# Mutating a minibinder against tail assembly chaperone gp38

A tryptophan in a loop near the end of the target chain marks this site on the Pantoea tail assembly chaperone gp38, which also takes in a long helix and an earlier loop. The binder is a helical protein of 86 residues.

Target sequence, possibly a single domain: MKANISVPDHRGETAYPISGGAPVKITVLGDNPADTITHSPATAFDKWDGEKWVTDGDAQQQSLLDAAASEKSAGVSEVNGITQAWQTQLLPGIITDADKATLTTWMKYVQAVQAADITNAPAISWPKTPE

Starting binder: QSRKERIEVGLIYIEFLKEALEKGDEEDIYHYVTNLRRYLKLVQEPELYKKAYEVLMKYAKEEQKEKYKKAIEFFKEKGEELEKEQ

All structures and effects here come from computational prediction, and none has been confirmed by experiment. Each round mutates the reference, the best binder so far.

## Round 1: Y13F

Problem: What does Y13F do in the binder's first helix?

Solution: It is predicted to destabilize the complex greatly, leaving no reliable pose. Tyr13 hydrogen-bonds to target Glu71 and packs against it and Pro122. Phenylalanine keeps the ring, so the missing hydroxyl is the likely cause.

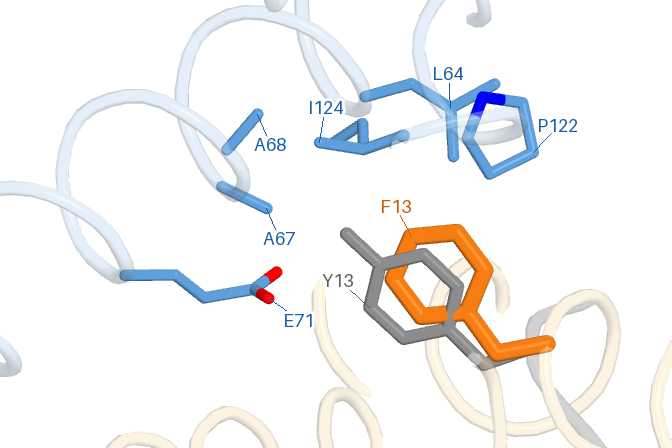
Y13F overlaid on the reference pose near Glu71 and Pro122, with the old side chain gray, the new orange and target residues blue. Dashes in these pictures mark polar contacts in a single prediction; the text counts only contacts that most of the models share.

## Round 2: R38K and Y39A

Problem: How do R38K and Y39A fare in the second helix?

Solution: Severe destabilization is predicted, and placement becomes uncertain. Arg38 hydrogen-bonds to target Tyr109 and touches Glu71 and Trp126, while Tyr39 covers target Ala67 and Glu71. Lysine lacks the flat guanidinium group and alanine the ring; either loss could be responsible.

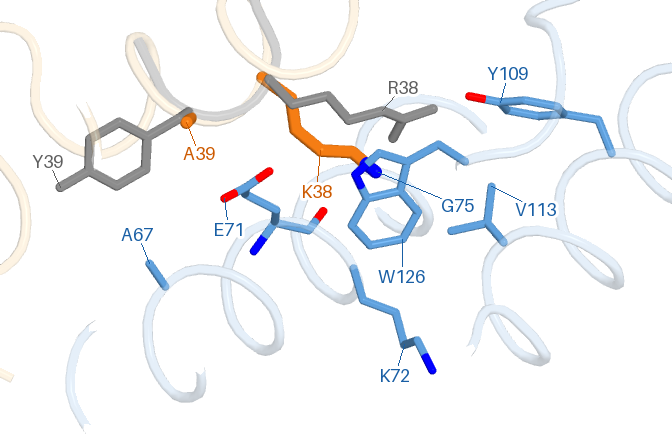
R38K and Y39A overlaid near target Ala67, Glu71, Tyr109 and Trp126.

## Round 3: R38H

Problem: What follows from R38H alone?

Solution: The model predicts a much less stable complex with no dependable pose. Histidine is shorter and mostly neutral, so it probably cannot reproduce arginine's reach past target Glu71 to Tyr109.

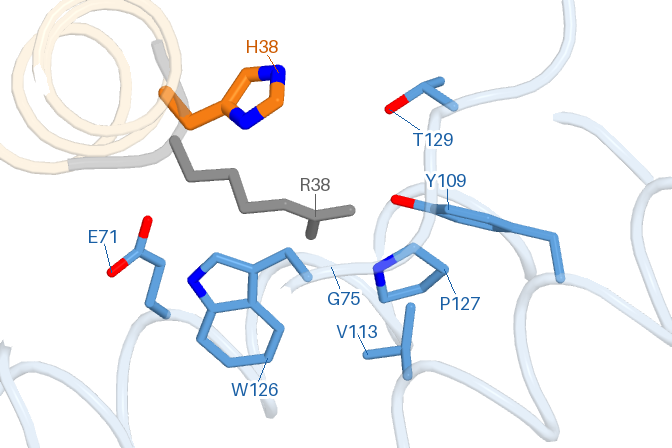
R38H with target Glu71, Tyr109 and Trp126.

## Round 4: E8Y

Problem: How does the first helix take E8Y?

Solution: The mutation is predicted to destabilize the complex, and the pose is uncertain. Glu8 rests on target Thr43 and Phe45, a loop surface that may not accommodate a bulky, rigid ring.

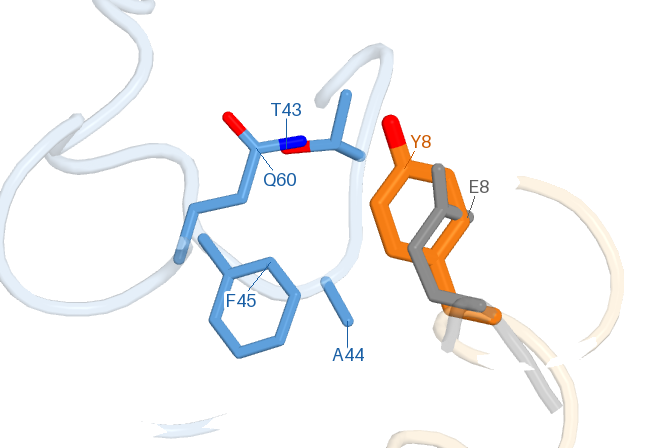
E8Y beside target Thr43, Ala44 and Phe45.

## Round 5: R38E and Y39Q

Problem: What happens with R38E and Y39Q?

Solution: Predicted stability falls sharply, without a convincing pose. Glutamate puts negative charge near target Glu71, and glutamine removes the ring covering target Ala67. Repulsion is plausible, but the two effects cannot be separated.

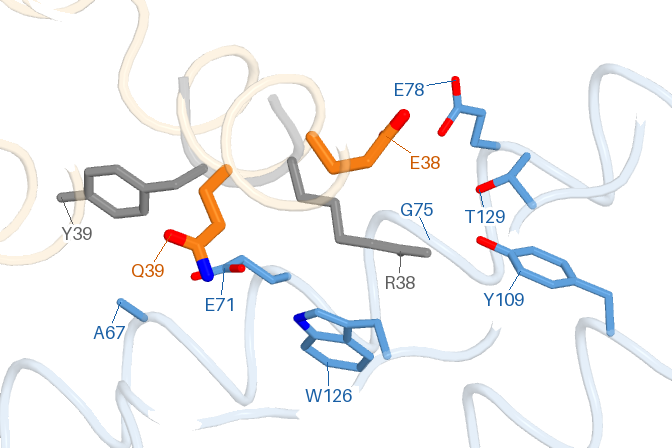
R38E and Y39Q overlaid near target Ala67, Glu71 and Glu78.

## Round 6: V9A and N35Q

Problem: What do V9A and N35Q do, one in each interface helix?

Solution: Together they are predicted to destabilize the complex severely, leaving its arrangement unresolved. Alanine trims the side chain that packs on target Ser63 and Leu64. Glutamine lengthens the one that hydrogen-bonds to target Trp126, perhaps misplacing its amide. Neither is tested alone.

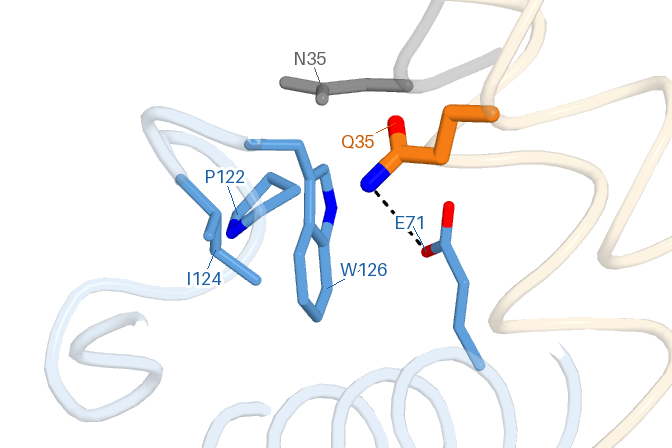
N35Q among target Glu71, Pro122 and Trp126.

## Round 7: I12N and R38H

Problem: How does I12N combine with R38H?

Solution: Strong destabilization is predicted, with no trustworthy pose. Asparagine replaces the nonpolar Ile12 against target Gln60 and Leu64. Because R38H has a similar effect alone, this reveals little about position 12.

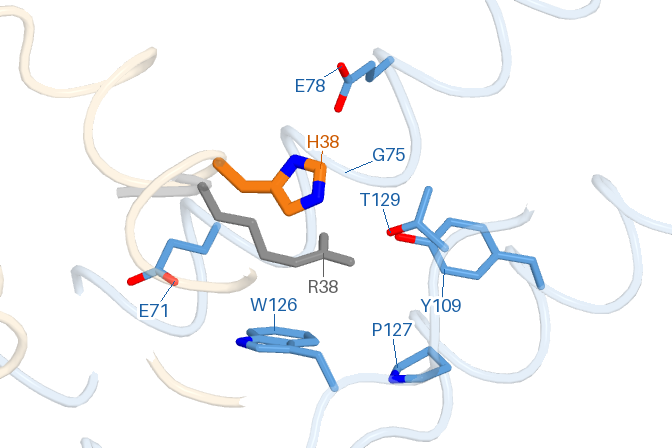
R38H overlaid near target Glu71, Tyr109 and Trp126.

## Round 8: E5R

Problem: What does E5R do near the binder's N-terminus?

Solution: It is predicted to stabilize the complex and enters the reference. Glu5 only packs on target Phe45. Arg5 keeps that contact and adds a hydrogen bond to the backbone of target Ala44, probably by donating to a carbonyl as glutamate cannot.

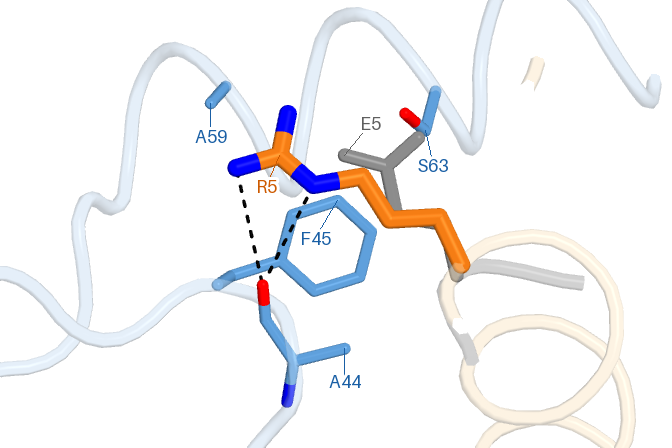
E5R beside target Ala44 and Phe45.

## Round 9: R5Q

Problem: What is the effect of R5Q at the same position?

Solution: Predicted stability is essentially unchanged, and Arg5 stays. Glutamine retains the backbone bond to target Ala44 and packs on Ala44 and Phe45. This suggests that a hydrogen-bond donor matters more here than positive charge.

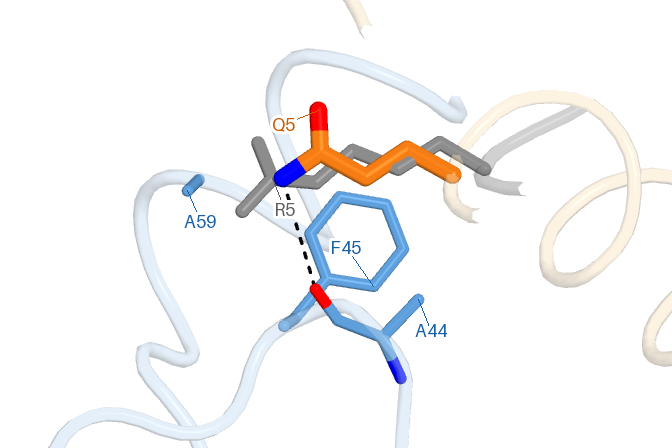
R5Q beside target Ala44 and Phe45.

## Round 10: R5E and Y13R

Problem: How do R5E and Y13R perform together?

Solution: The pair is predicted to destabilize the complex. Glu5 gives up the bond to target Ala44, while Arg13 forms a salt bridge with target Glu71 and still touches Pro122. Binder Gln1 and Lys4 gain contacts with target Ser63 and Ala44, respectively. Undoing round 8 could explain the decline, so arginine's own effect is unclear. Unlike Phe13, it permits a defined pose, consistent with Glu71 needing a polar partner.

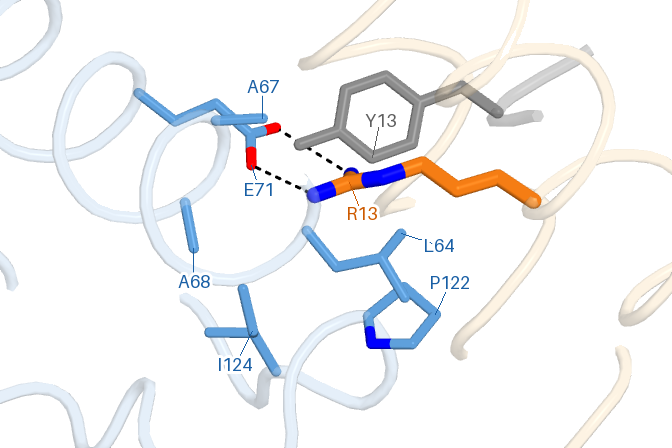
Y13R near target Glu71 and Pro122.

## Round 11: Y32L and K41R

Problem: What comes of Y32L and K41R in the second helix?

Solution: A less stable complex is predicted. Leu32 keeps tyrosine's contact with target Pro122 and adds Ala123, but Arg41 loses lysine's salt bridge with target Glu78. Despite some new contacts elsewhere, binder Arg5 and Glu8 lose interactions with the target's Thr43–Phe45 loop. These losses may outweigh the gains, though neither mutation can be singled out.

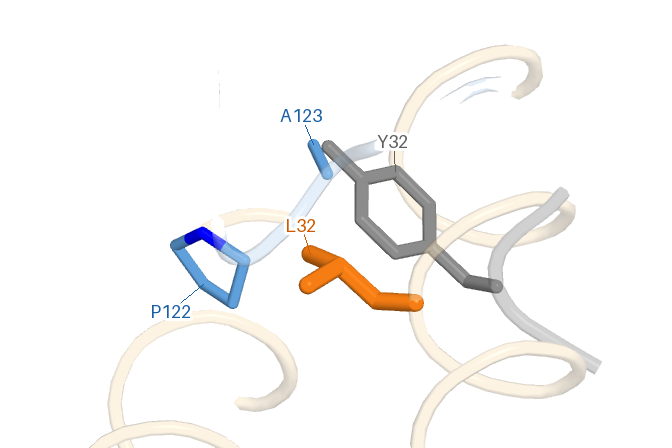
Y32L beside target Pro122 and Ala123.

## Round 12: F16E and K84A

Problem: How does the binder respond to F16E in the first helix and K84A in the fourth?

Solution: The pair is predicted to stabilize the complex, and both are carried forward. Glu16 touches target Pro122 as phenylalanine does, position 84 has no lasting target contact either way, and binder Glu8 loses contact with target Ala44. The contacts do not explain the gain or assign it to one mutation.

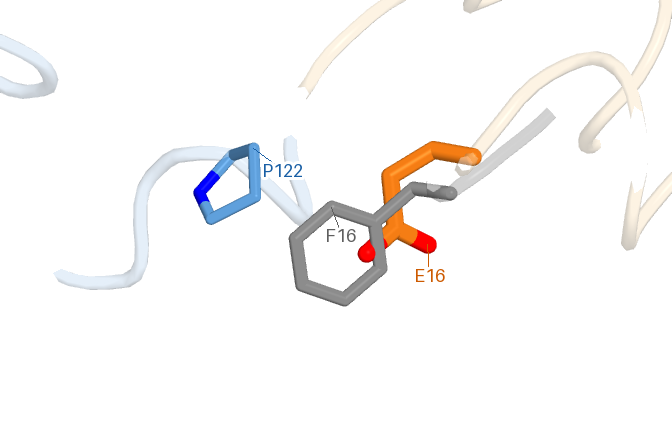
F16E beside target Pro122.

## Round 13: Y30F

Problem: What does Y30F do in the second helix?

Solution: Heavy destabilization is predicted, and no clear pose emerges. Tyr30 packs on target Lys128 and hydrogen-bonds to the backbone of Thr129. Its hydroxyl apparently helps secure the target's terminal loop.

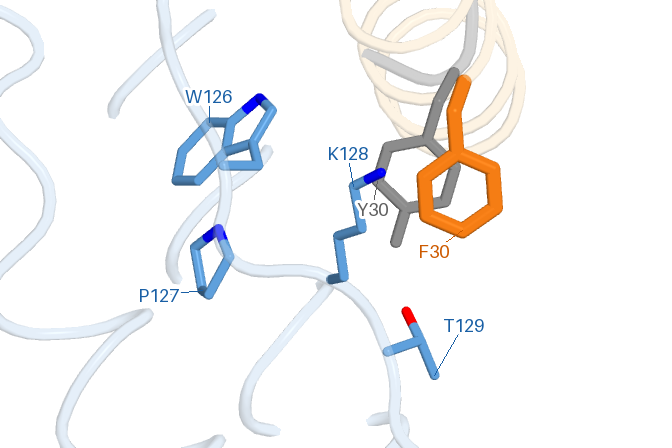
Y30F overlaid near target Lys128 and Thr129.

## Round 14: E16D

Problem: What follows from shortening a side chain with E16D?

Solution: This is predicted to destabilize the complex greatly, with placement uncertain. Aspartate may fall short of target Pro122, and it favors helices less than glutamate or phenylalanine does. That one contact hardly explains so large an effect.

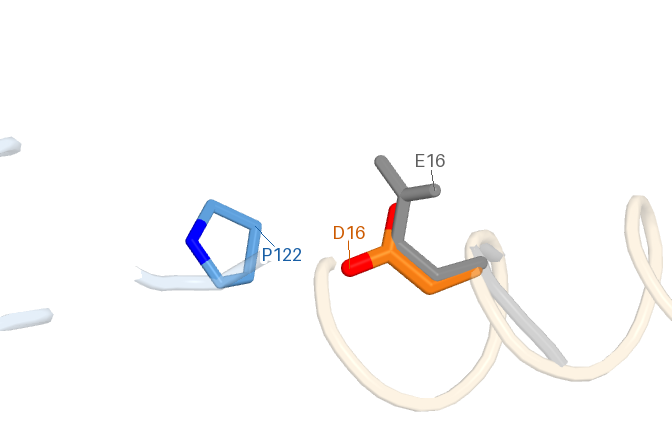
E16D overlaid near target Pro122.

## Round 15: H31N

Problem: How does H31N fare in the second helix?

Solution: It is predicted to stabilize the complex and joins the reference. His31 merely packs on target Ser125, whereas Asn31 hydrogen-bonds to the backbone of target Ile124 and Trp126 and packs on Ile124 and Ser125. Its compact amide can both donate and accept, which likely suits exposed backbone. Binder Glu27 gains a bond to target Ser125, and Tyr30 extends onto target Trp126 and Pro127, although Glu16 leaves target Pro122.

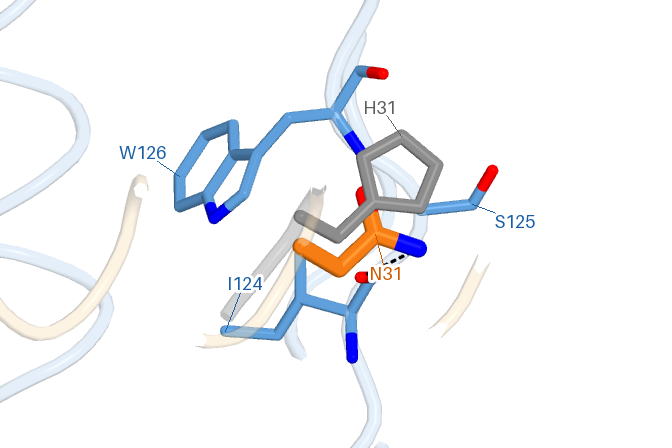
H31N with target Ile124, Ser125 and Trp126.

## Round 16: Y30K and N35Y

Problem: What do Y30K and N35Y do together?

Solution: They are predicted to destabilize the complex severely. Lys30 only grazes target Lys128, abandoning tyrosine's contacts from Trp126 to Thr129. Tyr35 trades asparagine's bonds to target Pro122 and Trp126 for one to the Ala67 backbone. Binder Arg38 gains a salt bridge with target Glu71, but Tyr13 and Glu27 lose their hydrogen bonds. Both mutations plausibly loosen the hold on the terminal loop.

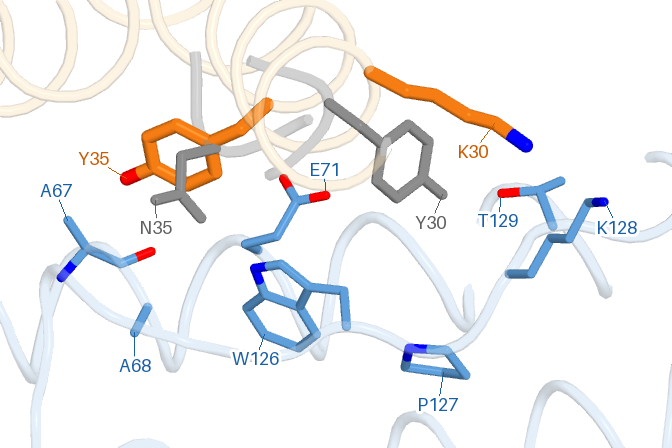
N35Y and Y30K with target Ala67, Glu71, Trp126 and Lys128.

## The resulting binder

The best design comes from round 15 and carries E5R, F16E, H31N and K84A. Its complex is predicted to be far more stable than the starting one, with a confidently modelled interface.

Final binder: QSRKRRIEVGLIYIEELKEALEKGDEEDIYNYVTNLRRYLKLVQEPELYKKAYEVLMKYAKEEQKEKYKKAIEFFKEKGEELEAEQ

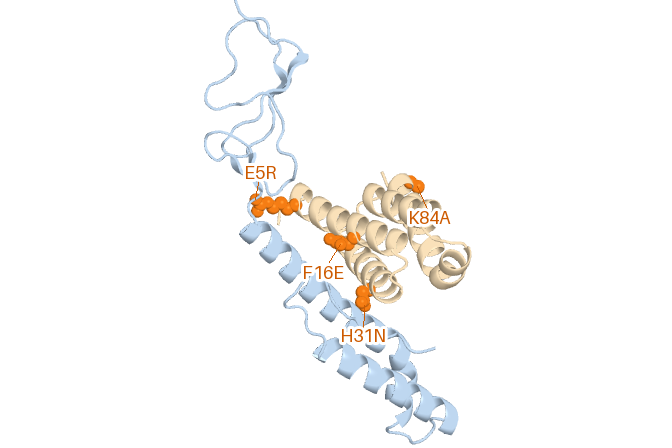
The final complex, with the target pale blue, the binder pale orange and side chains that differ from the start as orange spheres.

## What this target wants

Along the target's Pro122–Thr129 loop, the predictions favor well-placed hydrogen bonds from binder Tyr30 and Asn31, accompanied by Glu27, Tyr32 and Asn35.

Along the target's long helix, they favor a polar partner for Glu71, supplied by binder Tyr13, and arginine at binder position 38, which reaches target Glu78 and Tyr109. Binder Val9, Ile12, Tyr39 and Leu42 provide packing, though none is tested alone.

At the target's Thr43–Phe45 loop, they favor a donor such as arginine or glutamine at binder position 5, with Glu8 alongside.

The predictions argue against removing the hydroxyl of binder Tyr13 or Tyr30, and against histidine at 38, tyrosine at 8 or aspartate at 16.